Sequence changes in a nanobody designed against a T9SS type A sorting domain-containing protein

The target is a T9SS type A sorting domain-containing protein, possibly a single domain of it.

Target sequence: MRHLLVLFAIFTLSTGAWADPTALPFPVSVGGQQAAMTEQSTNIAYIANPVSSGAAMAVKDVKGQIIVNIFPGDDKGNAKPGAQPFILLFDAGSTKNLSDNMQGKSLPAGWYLANVVGGGNTSRIAFQVK

Starting nanobody, numbered sequentially rather than by an antibody scheme: QVQLVESGGGLVQAGGSLRLSCAASRSTFIILLMGWYRQAPGKQRELVADINIKGSTDYADSVKGRFTIARDNAKNTAYLQMNSLKPEDTAVYYCNAVRLSGGPEELWGQGTQVTVSS

Backbone model:
Amino acid sequence: MRHLLVLFAIFTLSTGAWADPTALPFPVSVGGQQAAMTEQSTNIAYIANPVSSGAAMAVKDVKGQIIVNIFPGDDKGNAKPGAQPFILLFDAGSTKNLSDNMQGKSLPAGWYLANVVGGGNTSRIAFQVK
Amino acid sequence: QVQLVESGGGLVQAGGSLRLSCAASRSTFIILLMGWYRQAPGKQRELVADINIKGSTDYADSVKGRFTIARDNAKNTAYLQMNSLKPEDTAVYYCNAVRLSGGPEELWGQGTQVTVSS
Repeated sequence: MRHLLVLFAIFTLSTGAWADPTALPFPVSVGGQQAAMTEQSTNIAYIANPVSSGAAMAVKDVKGQIIVNIFPGDDKGNAKPGAQPFILLFDAGSTKNLSDNMQGKSLPAGWYLANVVGGGNTSRIAFQVK
Repeated sequence: QVQLVESGGGLVQAGGSLRLSCAASRSTFIILLMGWYRQAPGKQRELVADINIKGSTDYADSVKGRFTIARDNAKNTAYLQMNSLKPEDTAVYYCNAVRLSGGPEELWGQGTQVTVSS
């Protein structure tokens, strides 16, 4: 059982230790960009720059099949209430384009929250489609 | 609340067979992936096999050719046929499922003990 602990650093004015970003259970990239935690992260890593609707997703350090639920959302990691996700299915040893989702639709421009499930763990990422 | 109901574990002699079952209770959810992980004492949990909603499968190298995973999408049930069992297969086997949802995507079973004696 993986325990995903987000540890807030103790904040001080002059010597504050901030919460170290929690590493994802496994690395995820979109459009060649590695998702990374920010200081404001609460378990969600960000792709730094917008990606095309045909960008490829890849994972590392995980075996088996990858399931991705991609929810429309905002730049703060909030999914749009009631939205149906776009779904990707692919083998961890390969990549999958966002446009090759089960719905067969290009992702509209905007922010997305993706729950990337593989190997019994979930890497949560946010990204923007241009 | 959705739960995974596991069955089929037990004690078996080396070379024998067991069949594990895993059913998602209250199966109103779409289950995108089902599979088994196993954990032996003092070892890390490892993937054994999984099968997605389209029927695509993956297996750990150590079980290829001996184990077969299948699923019944109408029943949200997966089956693991374990043949030619070895003492090295002794572990607790956990069913895992990934559902289509806006909340927690992963479901885990309680685990079932498989013991293979020589």

All structures and all effects of sequence changes described here are computed, not measured.

The first step combines Leu32Tyr in CDR1, Ile53Phe and Ser56Ala in CDR2, and Gly102Ser in CDR3. In the starting binder, Leu32 rests on target Ile67 and Ile87, and the Ser56 backbone hydrogen-bonds to target Gln65. Ile53 grazes target Leu89 and Met102, and Gly102 grazes target Phe71. If these substitutions are introduced, binding is predicted to weaken greatly, so the starting sequence remains the working design. The variant has no reliable modelled placement on the target. Larger aromatic side chains at 32 and 53 may crowd the hydrophobic surface, but no single substitution can be blamed.

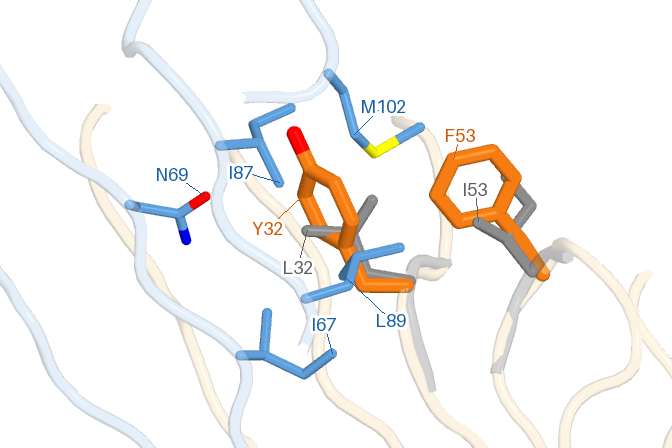
Leu32Tyr and Ile53Phe, laid onto the earlier design's pose near target Ile67, Ile87 and Leu89, with old side chains in gray, new ones in orange and target residues in blue. Here and below, any dashes link polar atoms that lie close in one sampled model; the discussion ignores those that don't recur across predictions.

The next step is Gly103Asp, at a CDR3 position with no consistent target contact. The change is predicted to help binding and is carried forward. Asp103 makes no consistent contact either, but binder Glu105 gains a hydrogen bond to target Asn69. The effect is probably indirect: replacing a flexible glycine may bias the loop toward a shape that suits the target.

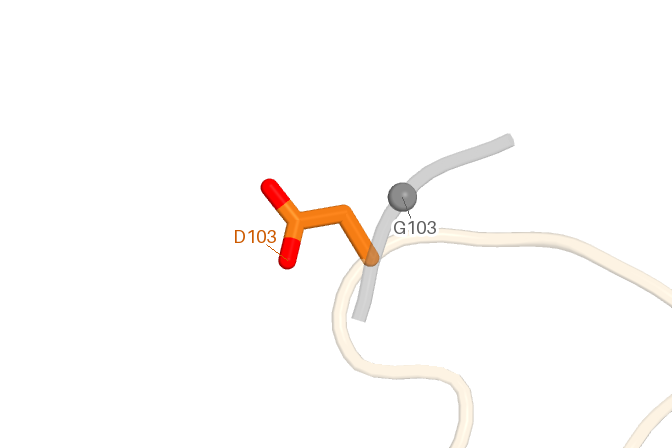
Gly103Asp, with no target residue close enough to be drawn.

Leu100Phe and Glu105Gly follow, both in CDR3. Leu100 lies against target Ile87 and hydrogen-bonds through its backbone to target Asn69, while Glu105 bonds to target Asn69 and Asn115 and packs against the latter. The pair makes predicted binding stronger and enters the working design. Phe100 keeps the backbone bond and covers target Pro85 as well as Ile87. Gly105 gives up the glutamate's bonds and only brushes target Val117, and binder Asp58 is no longer close to the like charge of target Asp91. Wider hydrophobic coverage or a relaxed loop could account for the gain, but the two substitutions are not separated.

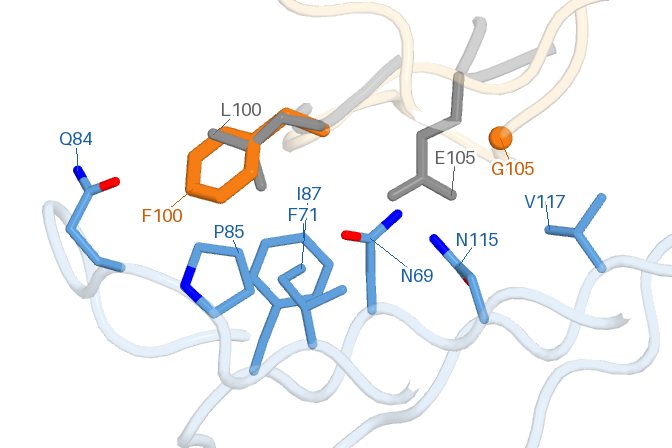
Leu100Phe and Glu105Gly with target Asn69, Pro85, Ile87, Asn115 and Val117.

Consider next Phe100Val, Ser101Thr, Pro104Leu and Glu106Asp, all in CDR3. Phe100 has the contacts just described, Ser101 lightly touches target Asn69 and Phe71, and Pro104 skims target Asn115, Val117 and Thr122. Glu106 lies on target Val117 and Gly120 and bonds to the backbone of target Asn121. Relative to the working design, predicted affinity is raised, and all four are kept. Val100 still covers target Pro85 and Ile87, without the bond to Asn69. Thr101 remains peripheral, Leu104 reaches target Arg124, and Asp106 only grazes target Gly120, against which binder Tyr37 no longer packs. With several contacts lost, the gain is not readily explained, although a better overall fit of the loop is possible.

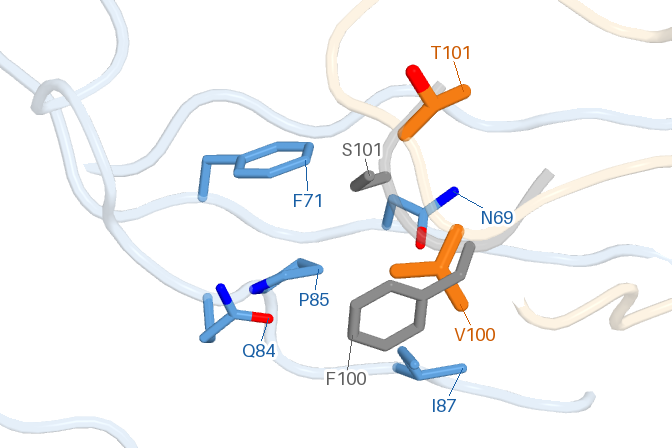
Phe100Val and Ser101Thr with target Asn69, Phe71, Pro85 and Ile87.

Thr101Ile and Gly102Pro alter the middle of CDR3. Thr101 makes glancing contact with target Asn69, Phe71 and Asn115, and the Gly102 backbone now hydrogen-bonds to target Asn115. If both are introduced, binding is expected to stay about the same, and the working design is unchanged. Ile101 touches the same residues just as lightly, while Pro102 keeps the backbone bond and adds packing against target Phe71. That added hydrophobic contact seems to bring little net benefit.

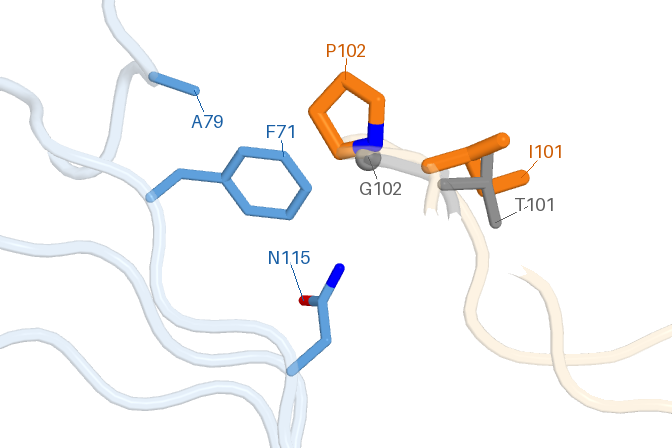
Thr101Ile and Gly102Pro with target Phe71, Ala79 and Asn115.

The following step joins Lys54Leu and Ser56Tyr in CDR2 with Val100Gln and Leu104Gln in CDR3. Lys54 lies against target Leu89, and Ser56 sits against target Asp91 while its backbone bonds to target Gln65. Val100 covers target Pro85 and Ile87, and Leu104 meets target Arg124. The combined change is predicted to hurt binding severely and is dropped. No dependable complex is obtained. A polar glutamine on the hydrophobic Pro85 and Ile87 patch and a bulky tyrosine in place of a small serine are both plausible causes, though neither is tested alone.

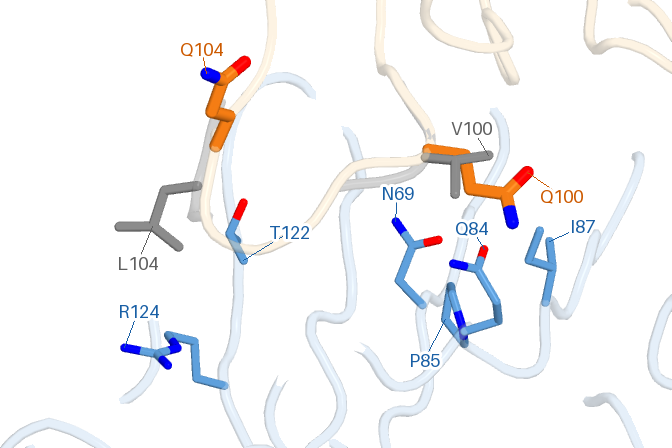
Val100Gln and Leu104Gln, laid onto the earlier design's pose near target Pro85, Ile87, Thr122 and Arg124.

Ser56Asp is then paired with Asp106Gly. Ser56 contacts target Gln65 and Asp91 as before, and Asp106 is only in slight contact with target Gly120. The pair makes modelled binding much weaker and is not retained. Asp56 merely brushes target Gln65, and Gly106 has no lasting contact. CDR2 also rearranges its hold: binder Asp50 loses a hydrogen bond to target Gln65 and binder Asn52 stops packing against it, while binder Asp58 moves onto target Gly64 and bonds to Gln65. A new carboxylate near target Asp91 may be repelled, although a contribution from Gly106 cannot be excluded.

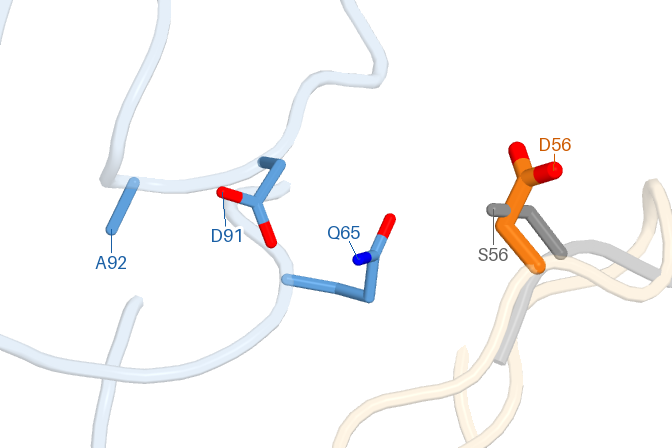
Ser56Asp with target Gln65, Asp91 and Ala92.

Consider Val100Leu, which restores the starting residue where valine now rests on target Pro85 and Ile87. Relative to the working design, computed affinity is lowered, and valine stays. Leu100 packs against the same target residues, so the contacts do not explain the difference. The shorter, beta-branched valine may better suit the shape of the remodelled loop.

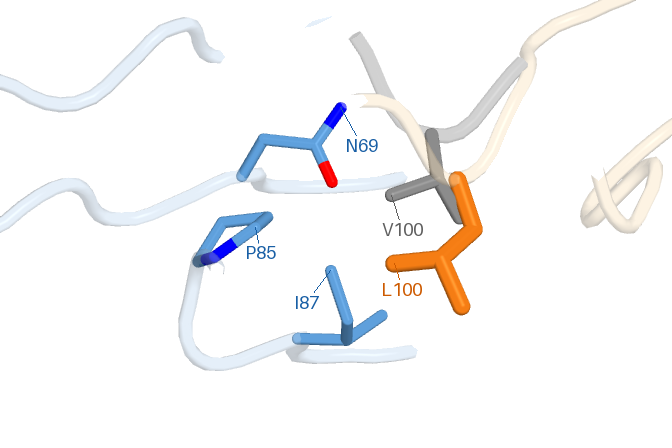
Val100Leu with target Asn69, Pro85 and Ile87.

Ser56Asp is next made alone, again replacing the serine that sits against target Asp91 and bonds through its backbone to target Gln65. If it is introduced, binding is predicted to weaken sharply, so serine is retained. Asp56 preserves the backbone bond but no longer packs against Asp91. Binder Asp58 comes close to that same target carboxylate, and binder Tyr37 regains its packing on target Gly120. This substitution therefore suffices for a large predicted loss, most likely because it concentrates negative charge beside an acidic target residue.

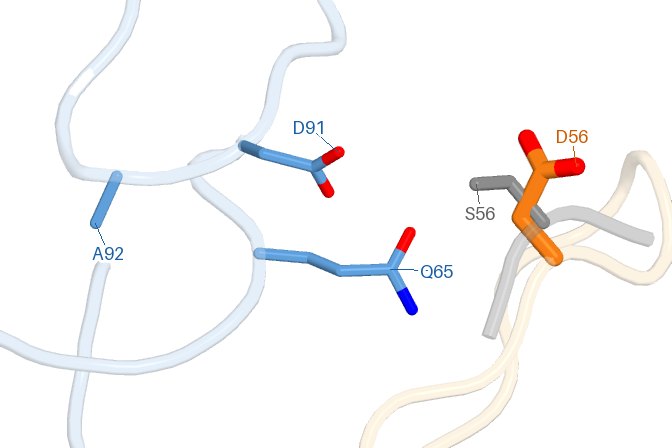
Ser56Asp, made alone, with target Gln65, Asp91 and Ala92.

Asp58Tyr replaces a CDR2 residue that only skims target Gly64 and Gln65. The change is predicted to help binding and joins the working design. Tyr58 packs against the target loop at Lys63 and Gly64. The bonding to target Gln65 shifts as well: the backbone of binder Thr57 gains a hydrogen bond, while binder Asp50 and the Ser56 backbone each lose one. A flat ring can lie against an exposed glycine and the aliphatic part of a lysine, which probably underlies the gain. Removing a negative charge near target Asp91 may also contribute.

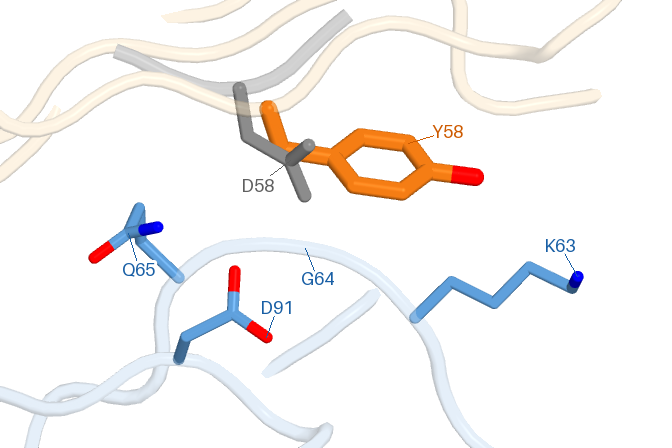
Asp58Tyr with target Lys63, Gly64, Gln65 and Asp91.

Gly102Ala and Asp103Asn return to CDR3, where the Gly102 backbone bonds to target Asn115 and Asp103 lightly touches the same residue. Together they make predicted binding essentially no different, and neither is adopted. Ala102 keeps the bond and packs against target Phe71, and Asn103 adds a backbone bond to Asn115. As with proline at 102, reaching Phe71 brings no evident gain. The charge at 103 also appears dispensable, at least alongside Ala102.

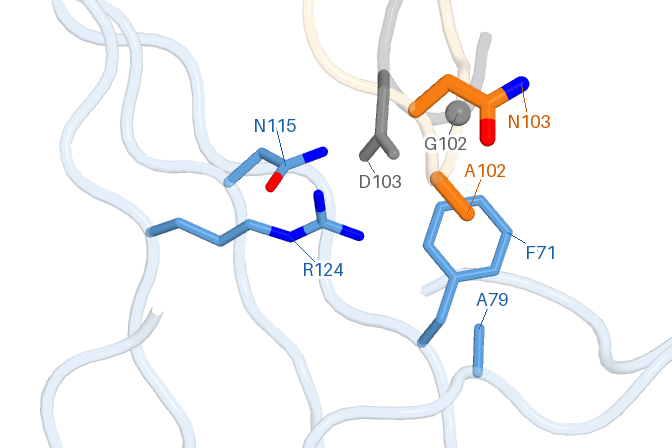
Gly102Ala and Asp103Asn with target Phe71, Asn115 and Arg124.

Consider Asn52Arg and Ile53Phe in CDR2 together with Asp103Leu and Asp106Glu in CDR3. Asn52 hydrogen-bonds to target Gln65. The others make only slight contacts, Ile53 with target Leu89 and Met102, Asp103 with target Asn115, and Asp106 with target Gly120. Predicted affinity is greatly lowered relative to the working design, which stands. The variant cannot be placed on the target with any certainty. A long arginine may be unable to reproduce the close bond of Asn52. Ile53Phe also featured in the first step, with a similar result, which makes it suspect without isolating it.

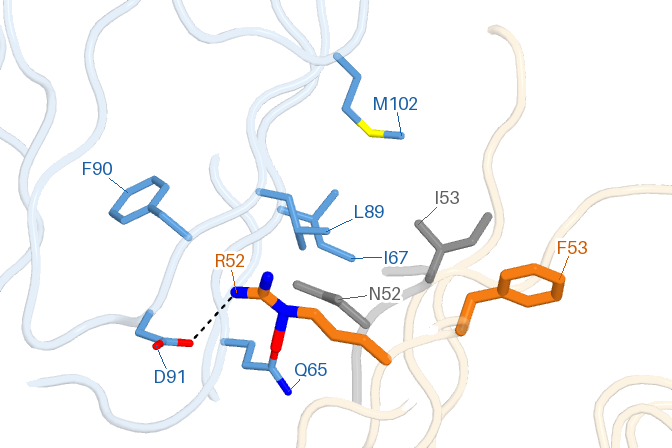
Asn52Arg and Ile53Phe with target Gln65, Ile67, Leu89, Asp91 and Met102.

Thr101Asp changes a CDR3 residue that just brushes target Asn69 and Phe71. If it is introduced, binding is expected to remain about the same, and threonine is kept. Asp101 forms a backbone hydrogen bond to target Asn69, without a clear net benefit. Given the similar result for the variant containing Ile101, this side chain probably has little role in recognition.

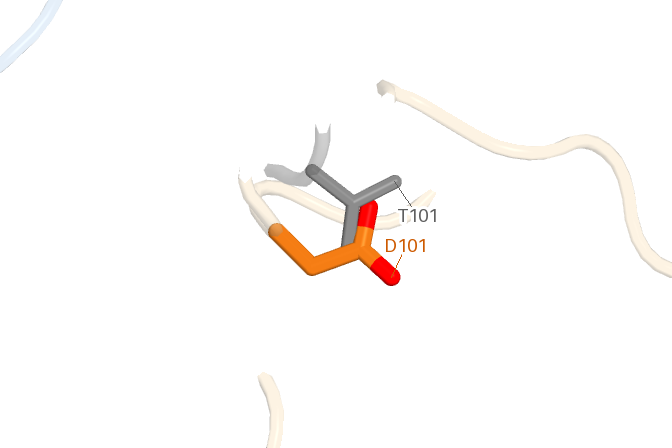
Thr101Asp, with no target residue near enough to be drawn.

Asp50His alters a CDR2 residue that packs against target Gly64 and Gln65 and hydrogen-bonds to the Gln65 backbone. The change is predicted to hurt binding greatly and is discarded. The binder is modelled in a different pose, with His50 against target Pro85 and Ile87. The compact carboxylate probably helps hold CDR2 against Gln65 in a way that the larger imidazole cannot.

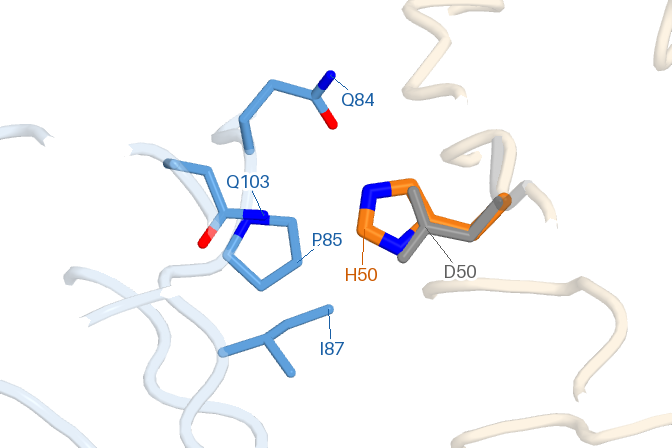
Asp50His, with the old binder laid onto the new pose, near target Gln84, Pro85, Ile87 and Gln103.

Tyr58Leu replaces the ring lying on target Lys63 and Gly64. It makes predicted binding much weaker, so tyrosine stays. Leu58 loses Lys63 and packs instead against target Gly64, Gln65 and Asp91. The Thr57 backbone bond to target Gln65 disappears, the earlier bonds from binder Asp50 and Ser56 return, and binder Tyr37 bonds to the backbone of target Gly119. These added bonds do not compensate. Because leucine is also uncharged, the advantage of tyrosine seems to depend on its shape and reach, beyond the removal of an aspartate.

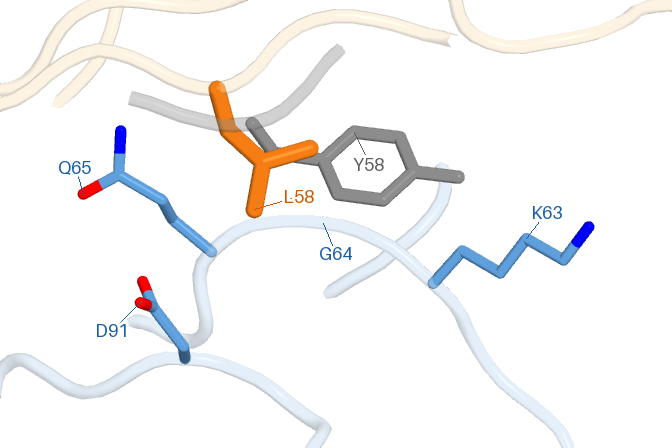
Tyr58Leu with target Lys63, Gly64, Gln65 and Asp91.

The best design overall is the one obtained with Asp58Tyr. It differs from the start by Asp58Tyr, Leu100Val, Ser101Thr, Gly103Asp, Pro104Leu, Glu105Gly and Glu106Asp. It is predicted to bind far better than the starting nanobody, and its interface is modelled with confidence.

Final sequence: QVQLVESGGGLVQAGGSLRLSCAASRSTFIILLMGWYRQAPGKQRELVADINIKGSTYYADSVKGRFTIARDNAKNTAYLQMNSLKPEDTAVYYCNAVRVTGDLGDLWGQGTQVTVSS

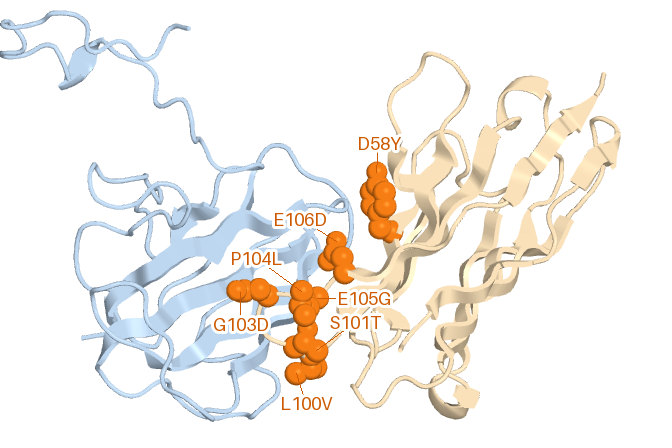
The final complex, with the target in pale blue, the binder in pale orange and side chains that differ from the start as orange spheres.

The predictions favor a binder that covers the target's hydrophobic strand surface with aliphatic side chains: Leu32 on target Ile67 and Ile87, Leu33 on target Gln65 and Ile67, Val98 on target Ile67 and Val117, and Val100 on target Pro85 and Ile87. Binder Lys54 lies against target Leu89, and framework Tyr37 and Trp108 meet the target loop at Gly119 and Gly120. Of these binder positions, only 100 is tested alone, and there valine is preferred to leucine.

Around target Gln65, the predictions favor compact polar partners, namely binder Asp50 and Asn52 together with the Thr57 backbone, and an aromatic ring at 58 lying on target Lys63 and Gly64. Binder positions 101 to 103 appear more tolerant, with the backbone bond from 102 to target Asn115 surviving both the alanine and proline substitutions. The clearest changes to avoid are aspartate at 56 beside target Asp91, histidine at 50 and leucine at 58. Bulkier residues at 32, 52, 53 and 56, and glutamine at 100, appear only in combinations predicted to bind poorly, so they warrant caution without being individually ruled out.